Mutating a nanobody against a FimD/PapC C-terminal domain

The target was a FimD/PapC C-terminal domain-containing protein from Vitreoscilla massiliensis, possibly represented here by a single domain. The site considered spanned several strands and their neighbouring loops.

Target sequence: MAPYSGAAVKVKFETKRGYPVLISLAPEVSLPLGAEVLDENNEVVGMVGQGNQLYVRVSKVQGVLRIANAACKIVYDISDVSEQDQLIRLRGVCRNEEA

Starting nanobody sequence: QVQLVESGGGLVQAGGSLRLSCAASGATDRIKIMTWFRQAPGKEREFVAAVYLGLGETTYLPSVKGRFTISRDNAKNTVYLQMSSLKPEDTAVYYCGGRRRGVDNDPESVDYWGQGTQVTVSS

Backbone model:
């Protein structure tokens, strides 16, 4: 059970249709709960939830995500989906990529 | 229905270079991420490098970054791993993997595997 509260923001910024994605990362990396997930434009697209899960809404079918205050870059590709508003579930490993 | 074939492995002295190739055939339009993994004797398969075919983005295992370069030739449906400054610890069977979606570094999510090519680095 993964509540996605606070995702609805009205007023003040452009509302974009997007793809809701849940990325489950392996437990080898401890991520800060509630940390913001940023896109390549440094815009917040979601947050880190319990269990190293990233709850994000992305506007592109492929892109790059970064986790605030963590050395974690995530490159994703969901371009094999056609037209969906269903939650997309992905599994991955977040390793420190900054060297 | 998809076939991945690795080539270019061999025996090389430390400090040397090799270029591995992974040729993809069949219904390859579905492959979005091409990944190299390696497995040394007695160890689990380890992520090495990936290229996201749509974005062109690449990712690397930290210990190979700066020494290895993944690249692709879309006309030949082939992905390369250029390995330079090779060390004895790079000795392993190198596997090409293909994925239809997701993130690059989970071997349990690889949709297609090649058969592997041996790389041996002598001191």
């Amino acid at each position: 059970m993964a509540p996605y509260s606070g995702a609805a923001v009205k007023v003040k910024f452009e509302t974009k249709r997007g793809y809701p994605v849940l990325i489950s990362l392996a437990p080898e990396v401890s991520l800060p709960l509630g940390a913001e997930v940023l896109d390549e434009n440094n815009e917040v697209v979601g947050m880190v939830g319990q269990g190293n899960q990233l709850y994000v809404r992305v506007s592109k079918v492929q892109g790059v995500l970064r986790i605030a205050n963590a050395a974690c870059k995530i490159v994703y590709d969901i371009s094999d989906v056609s037209e969906q508003d269903q939650l997309i579930r992905l599994r991955g490993v977040c390793r420190n990529e900054e060297a | 229905q998809v076939q991945l074939v690795e080539s270019g492995g061999g025996l090389v002295q430390a400090g040397g270079s090799l270029r591995l190739s992974c040729a993809a055939s069949g219904a390859t339009d579905r492959i979005k991420i091409m990944t190299w993994f390696r497995q040394a004797p007695g160890k689990e398969r380890e992520f090495v490098a990936a290229v996201y075919l749509g974005l062109g983005e690449t990712t690397y295992l930290p210990s190979v970054k700066g020494r290895f370069t993944i690249s692709r030739d879309n006309a030949k449906n082939t992905v390369y791993l250029q390995m330079s400054s090779l060390k004895p610890e790079d000795t392993a069977v190198y596997y090409c993997g293909g994925r239809r979606r997701g993130v690059d570094n989970d071997p349990e999510s690889v949709d297609y595997w090649g058969q592997g090519t041996q790389v041996t680095v002598s001191s």

All structures, and every verdict on whether a mutation strengthened, weakened or preserved binding, were computed rather than measured. Residues were numbered sequentially along each chain, not by an antibody scheme, and CDR1 to CDR3 denote the nanobody's binding loops. Each step was made on the best design so far, initially the starting nanobody, which had no reliable pose on the target.

The first step combined Glu57Trp in CDR2 with Gly102Tyr in CDR3. The sequence containing them was predicted to bind more loosely. Both added large aromatic rings, but without a trustworthy pose no contact could explain the loss. The pair was dropped.

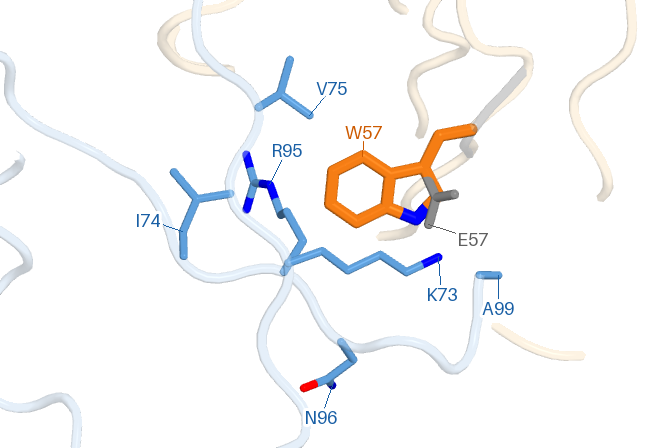
Glu57Trp with target Lys73, Val75 and Arg95, showing the old side chain in gray, the new one in orange and target residues in blue. These views use one predicted model apiece and draw its polar contacts as dashes; a bond that most other predictions lack is treated as absent in the text.

For Thr59His in CDR2 with Gly102Gln in CDR3, the predicted change in binding was a decrease. Replacing glycine restricts a loop's backbone, but the pose remained uncertain and neither mutation could be blamed alone. Neither was kept.

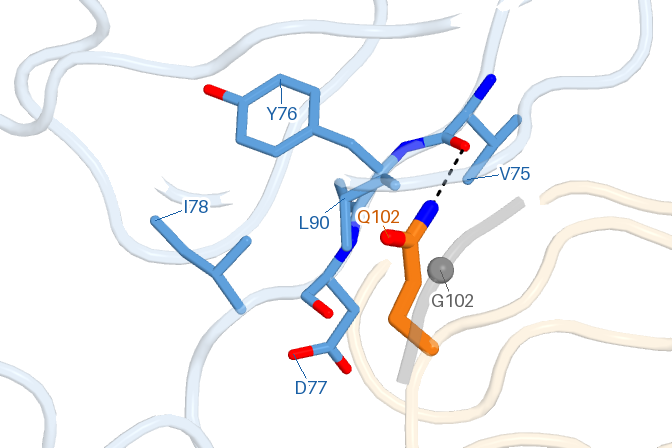
Gly102Gln with target Tyr76, Asp77 and Leu90.

Carrying Glu108Tyr in CDR3, the binder was predicted to bind worse than the best design so far. An acid had become an aromatic residue, with no dependable contacts to show why that mattered. Glu108 stayed.

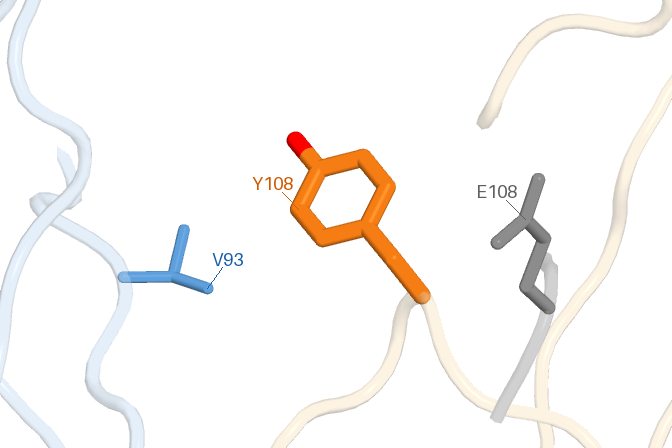
Glu108Tyr with target Val93.

The sequence containing Arg99Pro and Arg101Tyr was expected to bind more loosely. The pair removed two positive charges from CDR3 and constrained its backbone. It left the pose unresolved and was discarded.

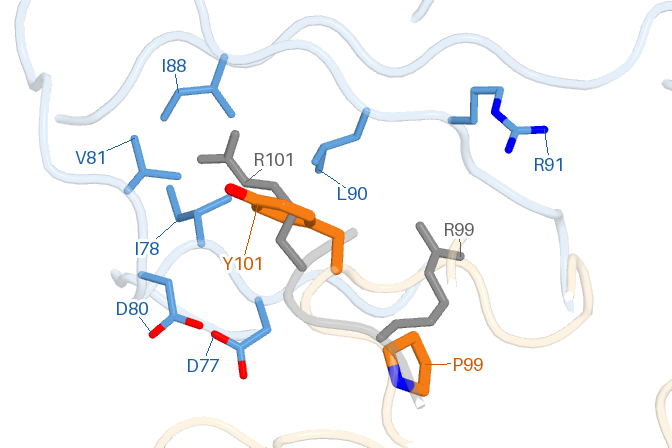
Arg99Pro and Arg101Tyr with target Asp77, Asp80 and Leu90.

With Glu57Asn in CDR2 and Arg99Glu in CDR3, computed binding decreased. One charge was removed and another reversed, but their partners, if any, could not be identified. The starting design stood.

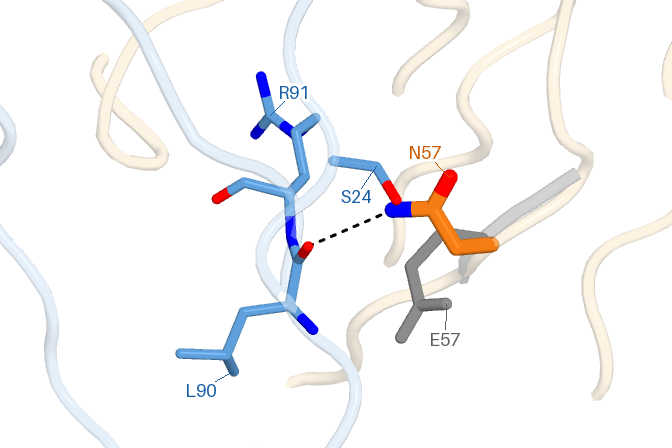
Glu57Asn with target Ser24, Leu90 and Arg91.

Carrying Leu55Asn in CDR2, the binder was modelled as binding worse. The loss of a hydrophobic side chain may have been responsible, although no reliable structure supported that reading. The mutation was set aside.

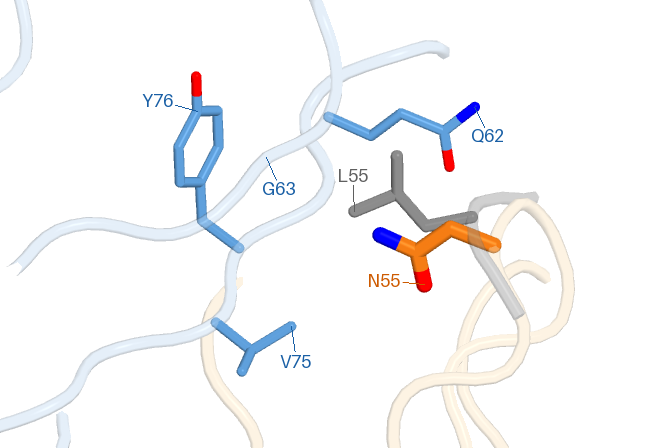
Leu55Asn with target Gln62, Gly63 and Val75.

The sequence containing Arg101Asp in CDR3 was predicted to bind more loosely. Its contacts were unknown, but this lone charge reversal suggested that an acid suited the position less well than arginine, which was retained.

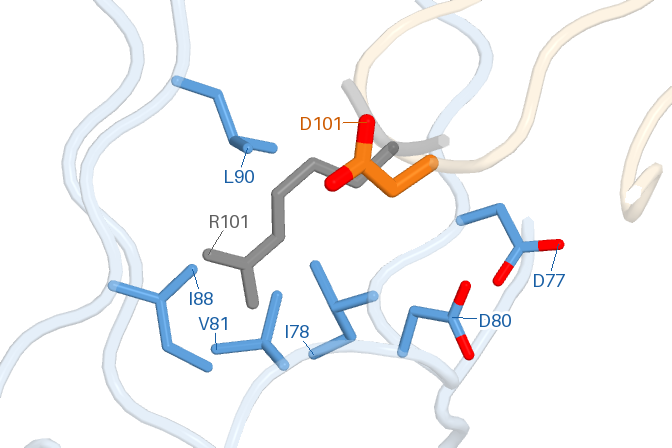
Arg101Asp with target Asp77, Asp80 and Leu90.

For Arg100Pro, also in CDR3, the computed effect on binding was a decrease. Proline removed both a charge and a backbone hydrogen-bond donor, and the uncertain pose could not show whether either mattered. Arg100 stayed.

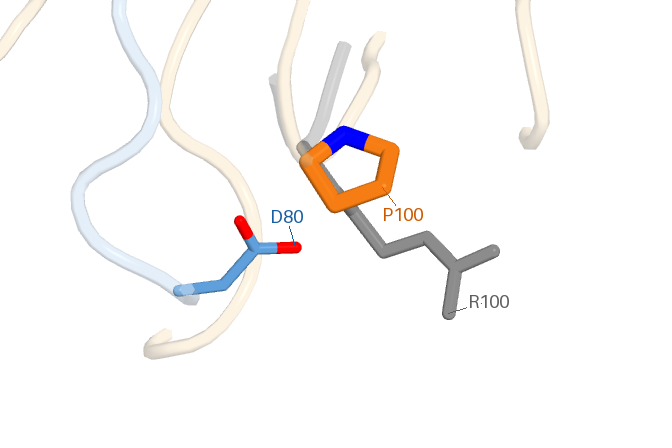
Arg100Pro with target Asp80.

Carrying Tyr52Phe in CDR2 and Arg101Ser in CDR3, the binder was predicted to bind about as well as the best design so far. It still lacked a settled pose, and the starting sequence remained in place.

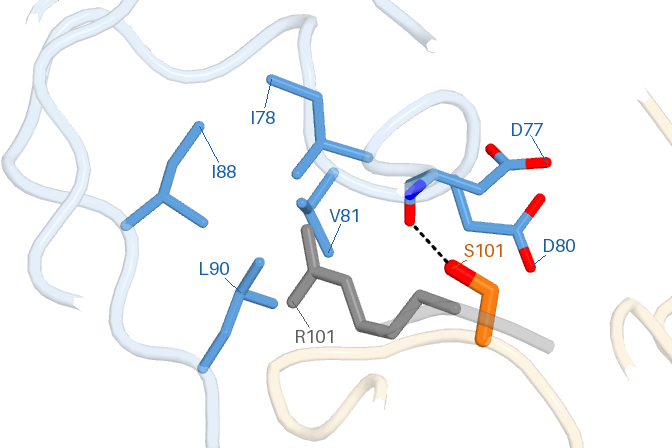
Arg101Ser with target Asp77, Asp80 and Leu90.

The sequence containing Tyr52Phe alone was predicted to bind more tightly and became the best design so far. A confident pose emerged, with the binder's Phe52 resting against target Val75, Tyr76 and Asp77. Only a hydroxyl had been removed, so this strand probably favored a ring without a polar tip. By comparison, Arg101Ser appeared to have cancelled the benefit in the previous step.

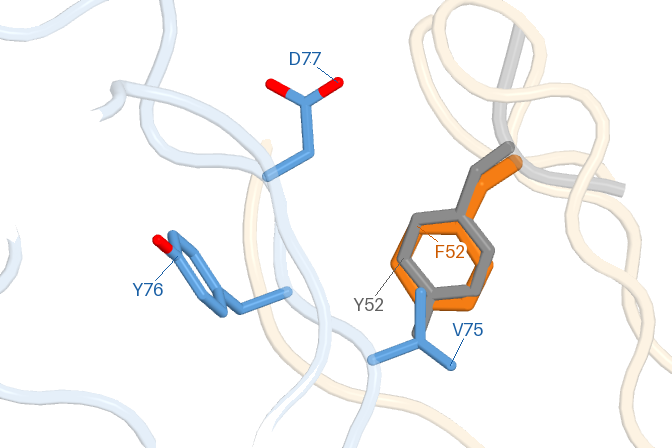
Tyr52Phe with target Val75, Tyr76 and Asp77.

For Phe52Tyr with Arg101Lys, the predicted change in binding was a large decrease. Beforehand, Phe52 had covered its target strand, while the binder's Arg101 had touched target Leu90 and formed a salt bridge, a pairing of opposite charges, with target Asp80. Afterwards the binder could not be placed reliably. Restoring the hydroxyl probably contributed, and lysine's share could not be separated. Both mutations were dropped.

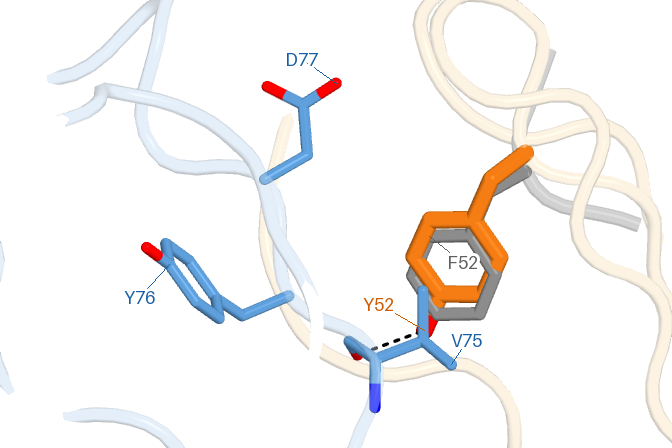
Phe52Tyr with target Val75, Tyr76 and Asp77.

Carrying Asp106Tyr in CDR3, the binder was expected to bind worse than the best design so far. The aspartate had contacted target Arg91 and Gly92 and formed a salt bridge with the arginine, whereas tyrosine only lay against Arg91. Losing the charge pair plausibly outweighed a new contact between the binder's Thr59 and target Arg95. This variant was set aside.

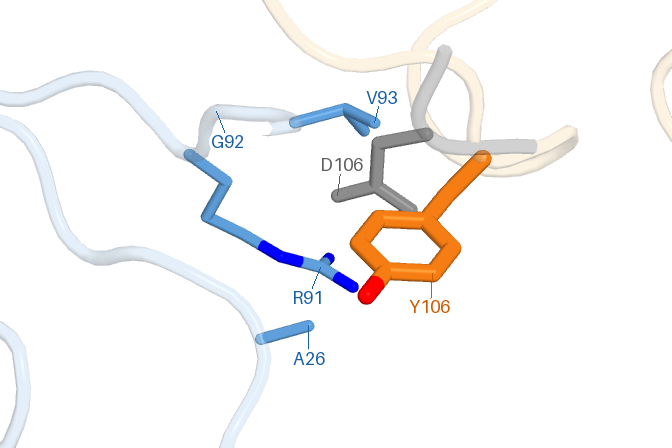
Asp106Tyr with target Arg91, Gly92 and Val93.

The sequence containing Leu55Ile in CDR2 and Val103Pro in CDR3 was predicted to bind more tightly, and both were carried forward. Ile55 kept leucine's contacts with target Gln62 and Gly63, though a backbone hydrogen bond to Gln62 disappeared. Val103 had touched target Ile23, Ile74, Val75 and Tyr76. Proline retained Ile74 and Tyr76 and exchanged the others for Leu90 and Gly92.

Elsewhere, the binder's Asp104 gained a backbone-to-backbone hydrogen bond with target Arg91, and its Thr59 met target Arg95. Proline may have braced CDR3 against this largely hydrophobic patch, but neither mutation was tested alone.

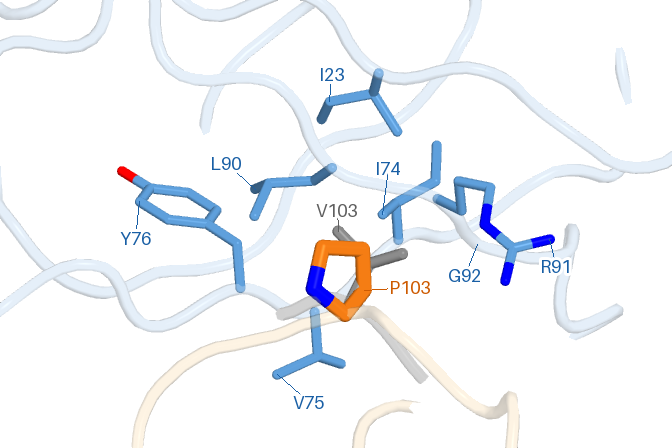
Val103Pro with target Ile74, Tyr76, Leu90 and Gly92.

With Arg101Leu and Gly102Ser, computed binding fell sharply, and the pose became unreliable. Leucine could not replace arginine's salt bridge to target Asp80. The binder's Gly102 had hydrogen-bonded to the backbone of target Asp77, a close approach that a side chain might disturb. Either mutation could have caused the loss, and neither was kept.

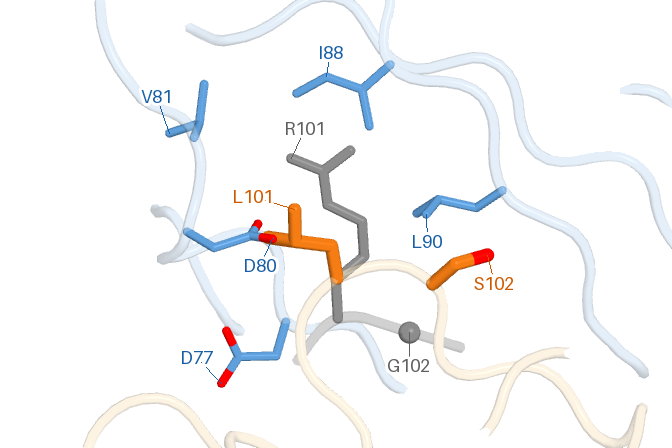
Arg101Leu and Gly102Ser with target Asp77, Asp80 and Leu90.

Carrying Lys32Arg in CDR1 and Asp106Tyr in CDR3, the binder was predicted to bind better than the best design so far, and replaced it. Lysine had simply rested against target Asp77. Arginine, with its broader charged head, added a salt bridge to that residue and a hydrogen bond to target Gln62. Tyr106 again traded a salt bridge with target Arg91 for packing. Because Asp106Tyr alone had been unfavorable, Lys32Arg was the likelier source of the gain, although binder positions 55 and 103 had changed in between.

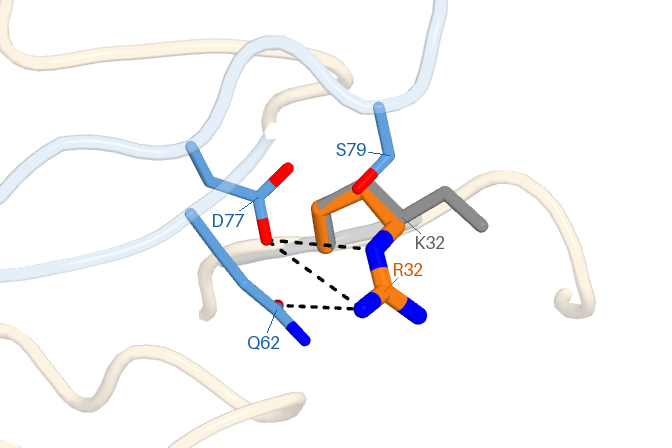
Lys32Arg with target Gln62, Asp77 and Ser79.

The sequence containing Ser109Asp in CDR3 was predicted to bind more tightly and was adopted. Serine had only grazed target Arg91, while aspartate sat against it and formed a salt bridge, plausibly replacing the one given up at binder position 106. The binder's Asn105 also gained a hydrogen bond to target Arg95, and its Tyr106 reached target Gly92. Contacts from binder Phe52 to target Asp77 and from binder Lys65 to target Ala99 were lost.

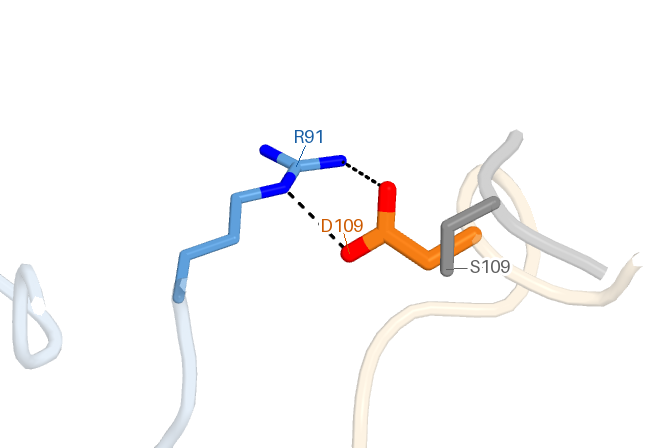
Ser109Asp with target Arg91.

For Phe52Arg, the predicted change in binding was a large decrease. The ring had lain against target Val75 and Tyr76, and with arginine no dependable pose remained. Like the tyrosine comparison, this suggested that the patch tolerated polar groups poorly. Phe52 stayed.

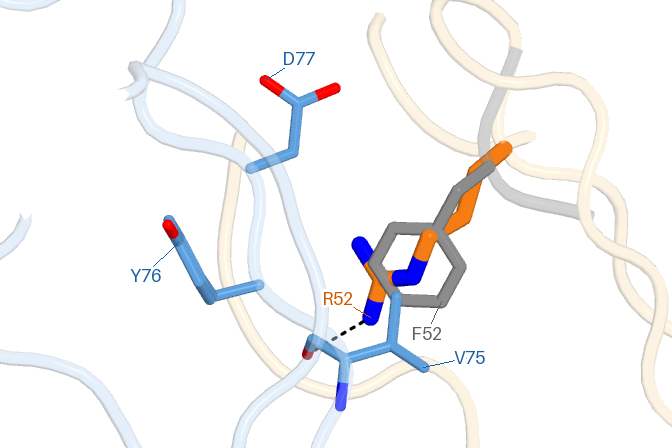
Phe52Arg with target Val75, Tyr76 and Asp77.

Carrying Asp109Gln, the binder was predicted to bind far worse than the best design so far. The neutral glutamine lost the salt bridge to target Arg91 and made no lasting contact. Binder Arg101 also lost a salt bridge to target Asp85, and binder Asn105 lost its hold on target Val93 and Arg95, although binder Asp104 now touched Arg91. Since serine had also fared worse than aspartate, a negative charge here probably helped anchor the loop. Asp109 was retained.

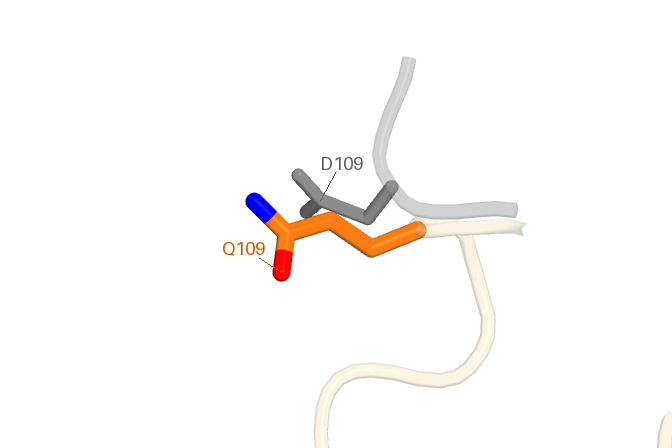
Asp109Gln, with the earlier binder laid onto the new pose.

The best design overall carried Lys32Arg, Tyr52Phe, Leu55Ile, Val103Pro, Asp106Tyr and Ser109Asp. It had a confidently modelled interface and was predicted to bind far better than the start.

Final sequence: QVQLVESGGGLVQAGGSLRLSCAASGATDRIRIMTWFRQAPGKEREFVAAVFLGIGETTYLPSVKGRFTISRDNAKNTVYLQMSSLKPEDTAVYYCGGRRRGPDNYPEDVDYWGQGTQVTVSS

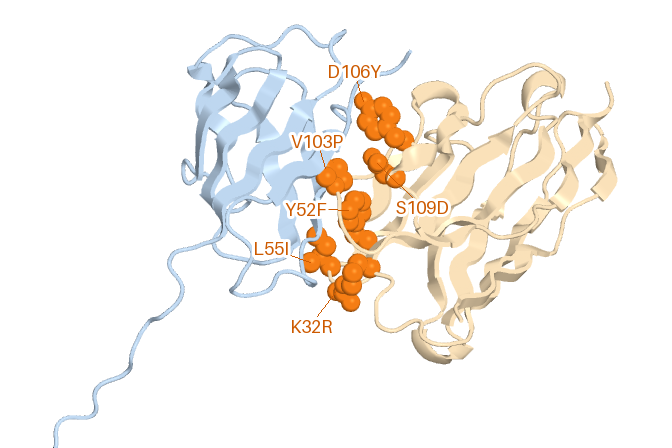
The whole final complex, with the target in pale blue, the binder in pale orange and side chains that differ from the start as orange spheres.

The predictions favored a binder with a nonpolar centre and matched charges around it. At the centre were Phe52 against target Val75 and Tyr76, and Pro103 against target Ile74 and Leu90, with Ile55 beside target Gln62 and Gly63. Pro103 and Ile55 were supported only as a pair. Around them, arginines at binder positions 32 and 101 met target Asp77, Asp80 and Asp85, while acids at binder positions 57, 104, 108 and 109 met target Lys73, Arg95 and Arg91. The clearest single-mutation support was for Phe52 and Asp109.

The predictions disfavored polar or charged groups at binder position 52, loss of the acid at 108 or 109, and replacement of Arg101. They also leaned toward keeping Gly102, whose backbone paired with a target strand, although it was only ever mutated alongside another residue.